User: The target is a pimeloyl-ACP methyl ester carboxylesterase from Actinomycetes.

Target sequence: MKPRIVFVHGLASSYESTWARYGWPELIEDLGGEAVPFELPGHGTSPIEPGDDAAAVDALLAFTAGNNADTAVGFSAGSLLLLRAAARKPDAFARLVLTGVGDGMWNSGEGLRRIADAFERDEPIEDPGLRMLATMARSAGNDPKKVSAFIRGVPRQPSPKALRAIEASVLIVLGDKDDVGPADALLGNLQTARLVSLPGTDHYKTPSDPRAFGAVSRFLSD

Starting minibinder sequence: MKSVKYLMLRAFARRFARYFKDDLGVSDDEYKIFFIENDDGTYTFELEYKDNLLFFVTFNDDDFEDDEDAYEKMNELFEIFVEIVTKYL

This is the structural model for those sequences.
Amino acid sequence: MKPRIVFVHGLASSYESTWARYGWPELIEDLGGEAVPFELPGHGTSPIEPGDDAAAVDALLAFTAGNNADTAVGFSAGSLLLLRAAARKPDAFARLVLTGVGDGMWNSGEGLRRIADAFERDEPIEDPGLRMLATMARSAGNDPKKVSAFIRGVPRQPSPKALRAIEASVLIVLGDKDDVGPADALLGNLQTARLVSLPGTDHYKTPSDPRAFGAVSRFLSD
Amino acid sequence: MKSVKYLMLRAFARRFARYFKDDLGVSDDEYKIFFIENDDGTYTFELEYKDNLLFFVTFNDDDFEDDEDAYEKMNELFEIFVEIVTKYL
């Protein structure tokens, strides 16, 4: 049986839009594995009701165990869900790839609230960035109101103590133009972690950057 | 098992082909990009228009100093492909 690797997409996205369209399943196949998608609560056809992070973490851990996987790859909100799962069960993963994640996400409550507010309203969204995100959400096959419910349920991210308990070997992949950065505090609180910085890459370009494919390939081949 | 260099170059070829389709609106039926691993361990990128070869380049592992050098060289190849295609648009 091929080793299975769990993929967790980003906020308002999907497995297809974050990963598969860029060739990540083919990369994993070329490495001798199989990519298996976990869809976030409130997204796509996920059977998991949004708004209850403890249930989302339970579901992710059960999905991972049910696939006999010990390795997972996340983007943005997907990376944070993986971190919360690993903090809850420190031996759940042997390896984690966390893309598009940084220290700024520990203080992002106001930004998340603005997204949720915009997604819940039936009125036109005036902010161009929020309008783009709403368009992306619908194009990825999401109901914005369910995505909003997911956002409302996002808890505080793991404490330094919780991060230090994580046993996984962690690769962080972060663009140097990604506003969620830097990742110095995150990196410093993980037992076994390293950072690959992508020069010139912003948040949304990270999963499609060929250098991310290279970095992940090296990490998973070790 | 495929090398890290192969996997990175293959990912770039996919990103390049997607740009043609999504950003330039070029039909997959007209322009084709091929990424080929040759028997001697070299890698070839080809650009075809209606089955006519317009351009190709071949790299070996030693043509790249590191990942950033490979990325930069692939960006240069990208610009060449864009220039060729835009002559026909």

Expert: Every structure and outcome here comes from a predictive model, and none has been measured.

User: Should p.Arg15Tyr in the binder be avoided?

Expert: Yes, predicted binding drops. Arg15, in the binder's first helix, rests against target Pro210, whereas the mutant has no reliable pose. A rigid aromatic ring may fit this spot less easily than a flexible chain. The starting design remains the reference.

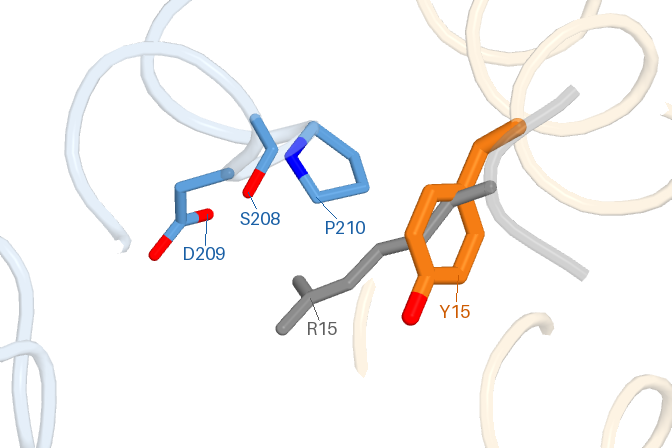
p.Arg15Tyr near target Ser208, Asp209 and Pro210, with the old side chain gray, the new one orange and the target's residues blue. Throughout, dashed lines are the polar contacts of just the one model drawn; the text follows the consensus of the predictions, so the two can differ.

User: With p.Asp67Asn, does the binder become less sticky toward the target?

Expert: Yes, it is predicted to be less sticky. Asp67, in the binder's second helix, forms a salt bridge with target Arg218. Asparagine is similar in size but uncharged, which may be why the model cannot place this mutant with confidence. Asp67 stays.

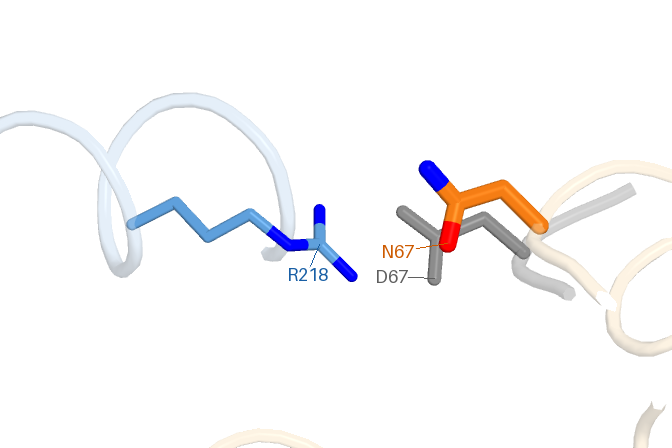
p.Asp67Asn laid onto the reference pose, with target Arg218.

User: Tell me if p.Lys2Tyr + p.Arg14Tyr compromises binding.

Expert: Yes, modelled binding is compromised, so neither substitution is kept. Binder Lys2, in the opening loop, touches target Asp30, and binder Arg14, in the first helix, lies against target Gly23 and Glu26. The mutant's placement is uncertain. Losing positive charges beside acidic residues could be the cause, but the two effects cannot be separated.

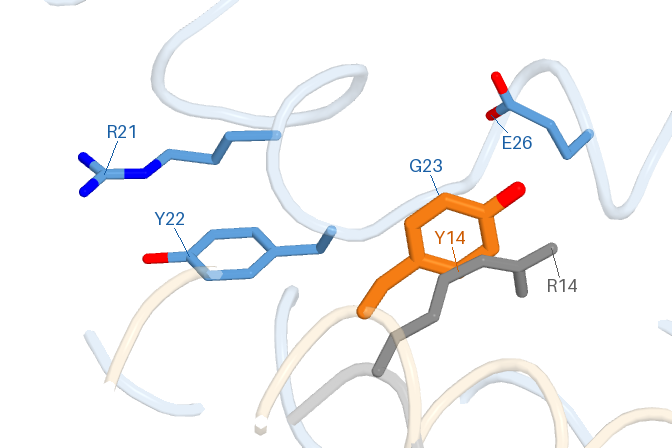
p.Arg14Tyr with target Arg21, Tyr22, Gly23 and Glu26.

User: Is it correct to say that p.Arg10Tyr outperforms the reference?

Expert: No, it underperforms in the prediction. Arg10, in the binder's first helix, makes a salt bridge with target Asp30. Tyrosine cannot supply that charge pairing, a plausible reason why no dependable pose emerges. Arg10 is retained.

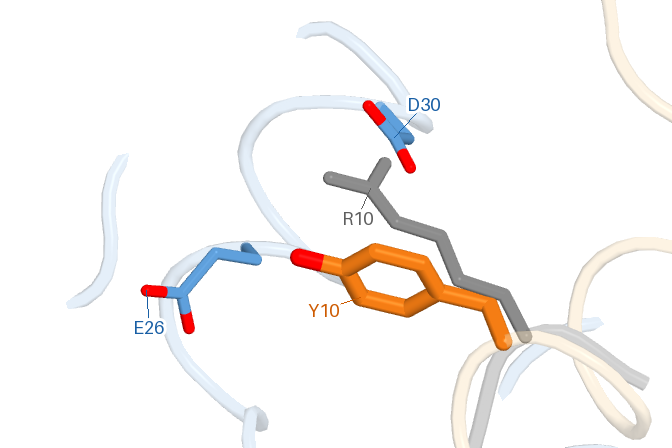
p.Arg10Tyr with target Glu26 and Asp30.

User: Hypothetically, would p.Arg10Asn + p.Tyr71Trp make binding worse or better?

Expert: Worse, the model says, and the pair is set aside. Binder Arg10 again gives up the charge that pairs with target Asp30, while Tyr71, which leans on target Arg211 from the binder's second helix, becomes bulkier. The mutant lacks a trustworthy pose. Losing arginine might be enough, so tryptophan cannot be judged separately.

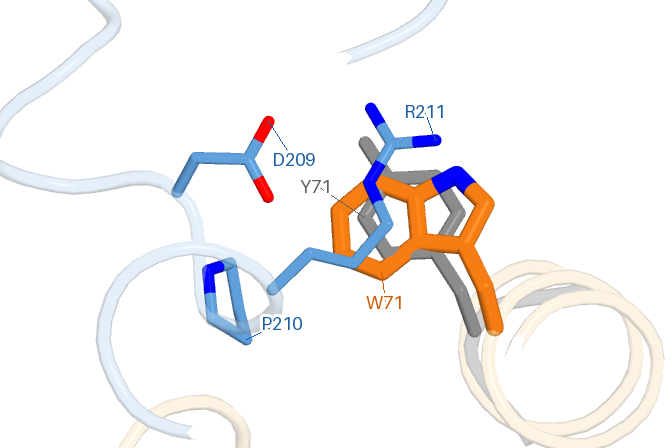
p.Tyr71Trp laid onto the reference pose, with target Asp209, Pro210 and Arg211.

User: Estimate whether p.Leu7His improves, impairs or maintains binding.

Expert: It is predicted to improve binding greatly, and this mutant becomes the reference. Leu7, in the binder's first helix, contacts target Leu27, Asp30 and Leu31. Histidine keeps the first two and trades Leu31 for Ser217. A ring that can both pack and make polar contacts may suit this partly greasy, partly polar patch. Binder Arg18 also no longer has its positive charge close to that of target Arg21.

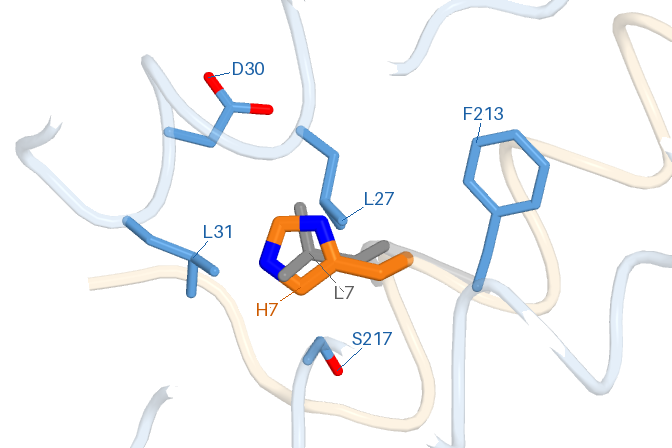
p.Leu7His with target Leu27, Asp30, Leu31, Phe213 and Ser217.

User: With His7 in place, should p.Asp67Asn be avoided?

Expert: Yes, computed binding drops sharply. Binder Asp67 still pairs with target Arg218 in the reference, and the neutral amide again leaves the pose unresolved. A loss in both backgrounds suggests that the negative charge matters, and Asp67 stays.

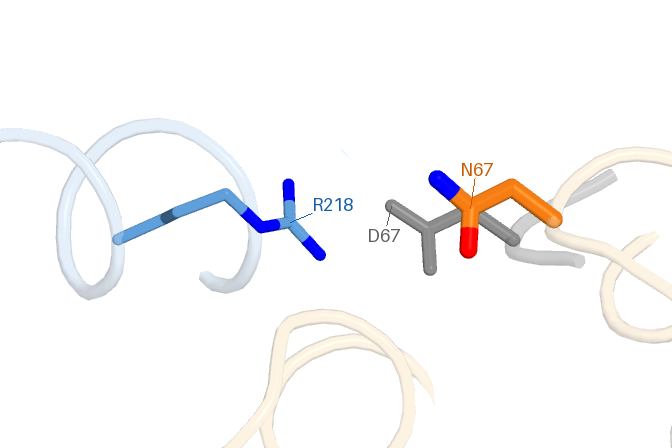
p.Asp67Asn laid onto the pose of the His7 reference, with target Arg218.

User: Does p.Tyr19Leu + p.Phe56Ala make the binder less sticky?

Expert: Yes, less sticky in the model, so both are dropped. Neither position, in the binder's first helix and third strand respectively, touches the target steadily before or after. Elsewhere, binder Tyr71 gains contact with target Pro210, but binder Glu68 loses its salt bridge to target Arg211. Removing two aromatic rings may disturb the binder's own packing and affect the interface indirectly.

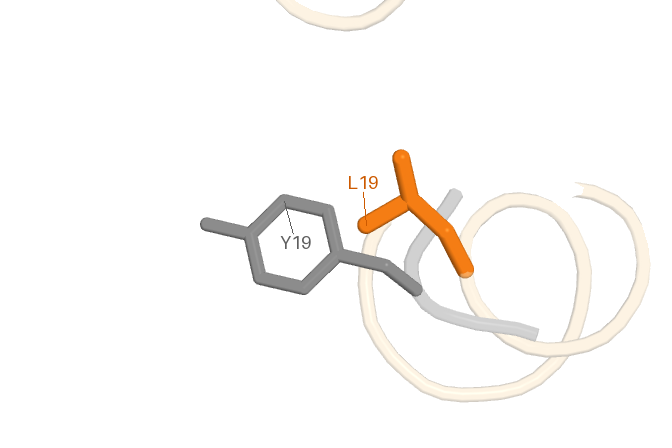
p.Tyr19Leu, with no target residue close enough to draw.

User: Tell me whether p.Val4Ile compromises binding.

Expert: No, predicted binding is intact, at about the reference level. Val4, early in the binder's first helix, sits against target Gly214 and Arg218, and isoleucine keeps only the Arg218 contact. The slightly larger branched side chain seems tolerated without adding anything, so it is not adopted.

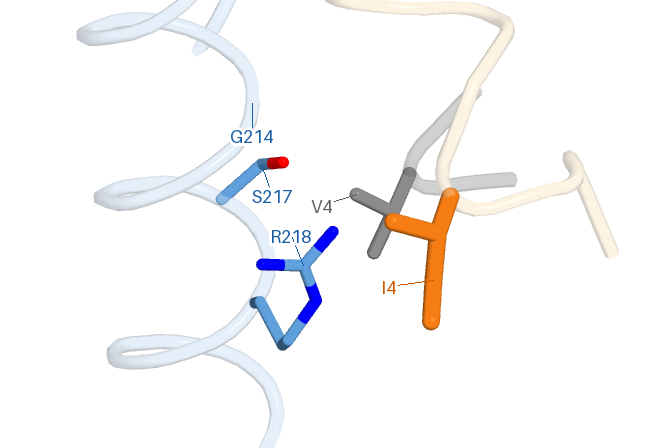
p.Val4Ile with target Gly214, Ser217 and Arg218.

User: Is it correct that p.Ala11Gly binds the target better than the reference does?

Expert: No, it is predicted to do far worse. Ala11, in the binder's first helix, nestles against target Pro210 and Phe213, while the glycine mutant cannot be placed reliably. Glycine removes the methyl group from that hydrophobic contact and tends to loosen helices, and either effect could contribute. Ala11 remains.

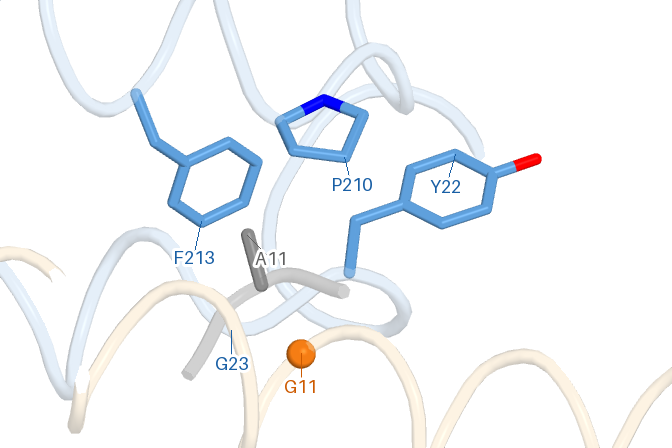
p.Ala11Gly with target Tyr22, Gly23, Pro210 and Phe213.

User: Would p.Glu68Arg + p.Tyr71Arg make this binder worse or better?

Expert: Much worse, by the prediction, and neither carries forward. In the binder's second helix, Glu68 touches target Pro199 and forms a salt bridge with target Arg211, which binder Tyr71 also contacts. The mutant has no convincing pose. Two new positive charges probably repel Arg211, though their separate shares are unknown.

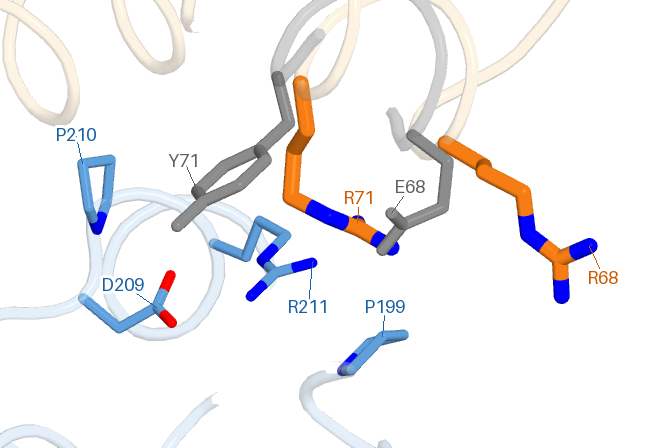
p.Glu68Arg + p.Tyr71Arg laid onto the reference pose, with target Pro199, Asp209, Pro210 and Arg211.

User: What is your estimate for p.Met8Gln + p.Asn75Met?

Expert: It likely improves binding, according to the model, and becomes the reference. Met8, in the binder's first helix, packs against target Pro210 and Arg211. Glutamine gives up Arg211 but stays on Pro210 and hydrogen bonds to its backbone. Binder position 75, in the second helix, has no steady target contact with either side chain.

The pose also shifts. Binder Met1 and the backbone of Lys2 reach target Asp30 as binder His7 leaves it, and binder Val4 moves from target Gly214 and Arg218 to Ser217. The glutamine's hydrogen bond is a plausible contributor, but neither substitution is tested alone.

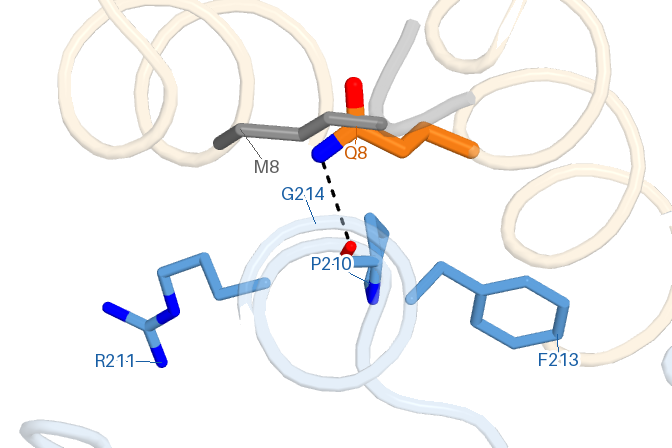
p.Met8Gln with target Pro210, Arg211, Phe213 and Gly214.

User: Should p.Arg15Gly be avoided?

Expert: No, it boosts predicted binding and gives a new reference. Binder Arg15 lies against target Lys205 and Ser208 at this stage, whereas glycine only grazes target Tyr22 and Ser208. Binder His7 gains contact with target Phe213, and binder Arg18 hydrogen bonds to target Tyr22. Less bulk may let the helix settle, which also fits the earlier loss with tyrosine. Removing a positive charge beside Lys205 could help too.

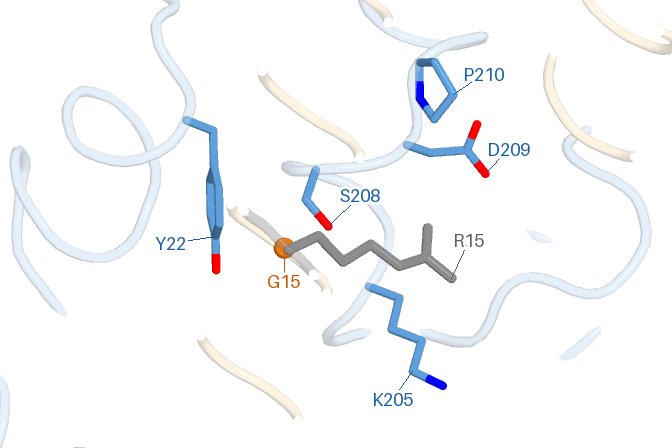
p.Arg15Gly with target Tyr22, Lys205, Ser208, Asp209 and Pro210.

User: With p.Ala11Gly + p.Glu68Gln, does the binder become less sticky?

Expert: Yes, it is expected to be far less sticky, and the reference stands. Binder Ala11 loses the methyl that meets target Ser208 and Phe213, and binder Glu68 loses the charge that pairs with target Arg211. No firm pose results. Since p.Ala11Gly alone caused a large loss earlier, it could account for this one.

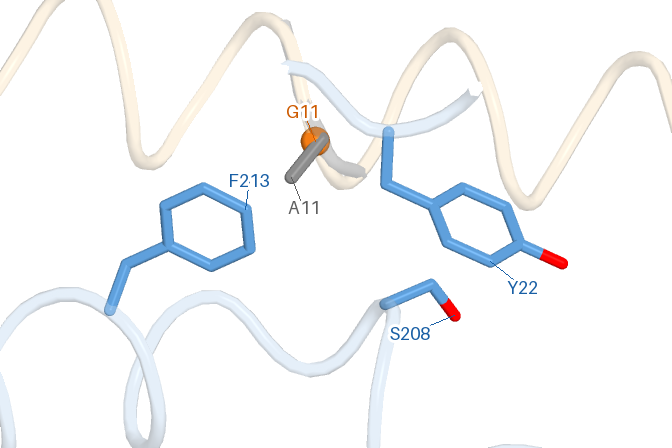
p.Ala11Gly laid onto the reference pose, with target Tyr22, Ser208 and Phe213.

User: Tell me if p.Val4Leu + p.Ala70Ile compromises binding.

Expert: It doesn't; it strengthens modelled binding, and both join the reference. Binder Val4 touches target Ser217, and leucine reaches Gly214 as well. Ala70, in the binder's second helix, has no steady target contact, but isoleucine packs against target Pro210. Binder Asp67 also gains contact with target Arg211. The larger hydrophobic side chains may fill gaps, though the gain cannot be assigned to either one.

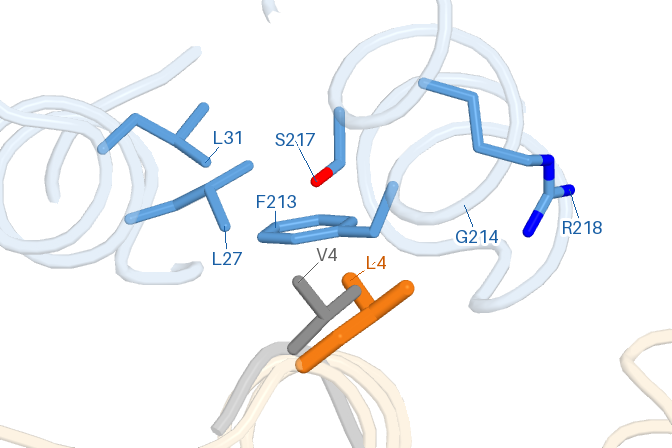
p.Val4Leu with target Leu27, Leu31, Phe213, Gly214, Ser217 and Arg218.

User: Is it correct to say that p.Met1Lys + p.Glu68Gln outperforms the reference?

Expert: No, predicted performance is on par, so the reference is unchanged. At the binder's tip, lysine touches target Asp30 just as methionine does. At binder position 68, a hydrogen bond to target Arg211 replaces the salt bridge. A neutral polar partner therefore seems acceptable there, unless the lysine is masking a cost.

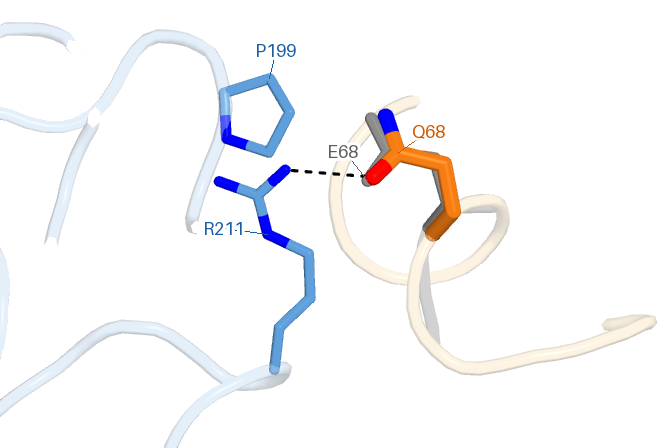
p.Glu68Gln with target Pro199 and Arg211.

User: Hypothetically, would p.Arg18Asp make binding worse or better?

Expert: Neither, in the prediction, and Arg18 stays. From the binder's first helix, it hydrogen bonds to target Tyr22 and sits against the like-charged target Arg21. Aspartate keeps the hydrogen bond, packs against Tyr22 and forms a salt bridge with Arg21. However, binder Arg14 now lies against Arg21, and that new repulsion may cancel the benefit.

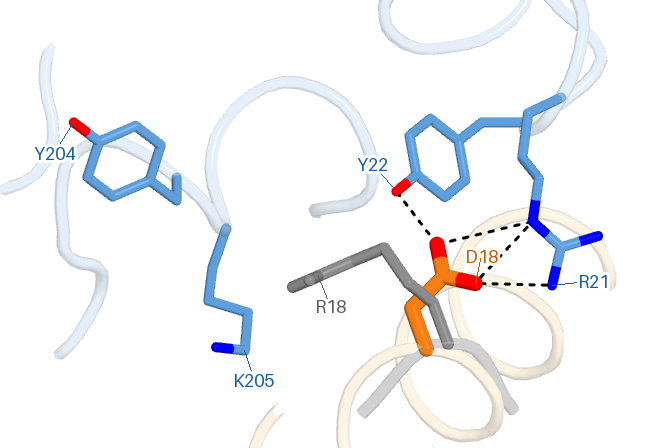
p.Arg18Asp with target Arg21, Tyr22, Tyr204 and Lys205.

User: Which design comes out best overall?

Expert: The one carrying p.Val4Leu + p.Leu7His + p.Met8Gln + p.Arg15Gly + p.Ala70Ile + p.Asn75Met. It is predicted to bind far better than the starting design, and its interface is modelled with confidence.

Its sequence: MKSLKYHQLRAFARGFARYFKDDLGVSDDEYKIFFIENDDGTYTFELEYKDNLLFFVTFNDDDFEDDEDIYEKMMELFEIFVEIVTKYL

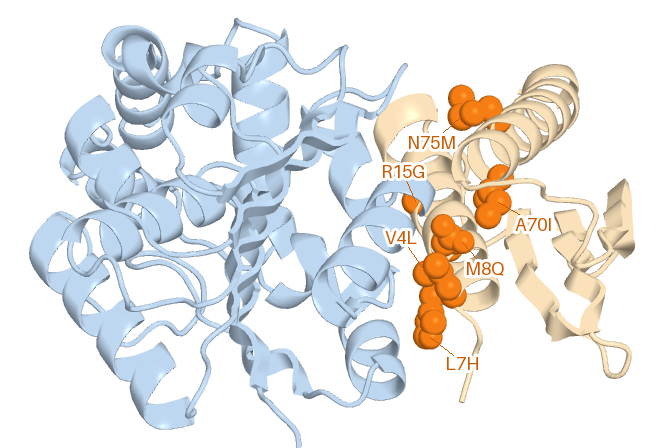
The final complex, with the target pale blue, the binder pale orange and the side chains that differ from the start as orange spheres.

User: What does this target want from a binder?

Expert: The predictions favor two helices gathered around target Pro210 and its neighbors. On the binder's first helix, they favor histidine at position 7, which ends up packing against target Glu26, Leu27 and Phe213 and hydrogen bonding to Asp30. They also favor alanine at 11 against target Ser208 and Phe213, and minimal bulk at 15. Binder Arg10 appears worth keeping, though its final partner is the backbone of target Gly23.

On the second helix, they favor a negative charge at 67 for target Arg218, and an acid or possibly an amide at 68 for target Arg211. Binder Gln8, Phe12, Ile70 and Tyr71 surround target Pro210, with Gln8 bonding to its backbone, while binder Leu4 covers target Gly214 and Ser217. The support for Leu4, Gln8 and Ile70 comes only from paired substitutions.

The predictions argue against glycine at binder position 11, tyrosine at 10 or 15, neutralizing Asp67, placing arginines at both 68 and 71, and removing the aromatic rings at 19 and 56 together.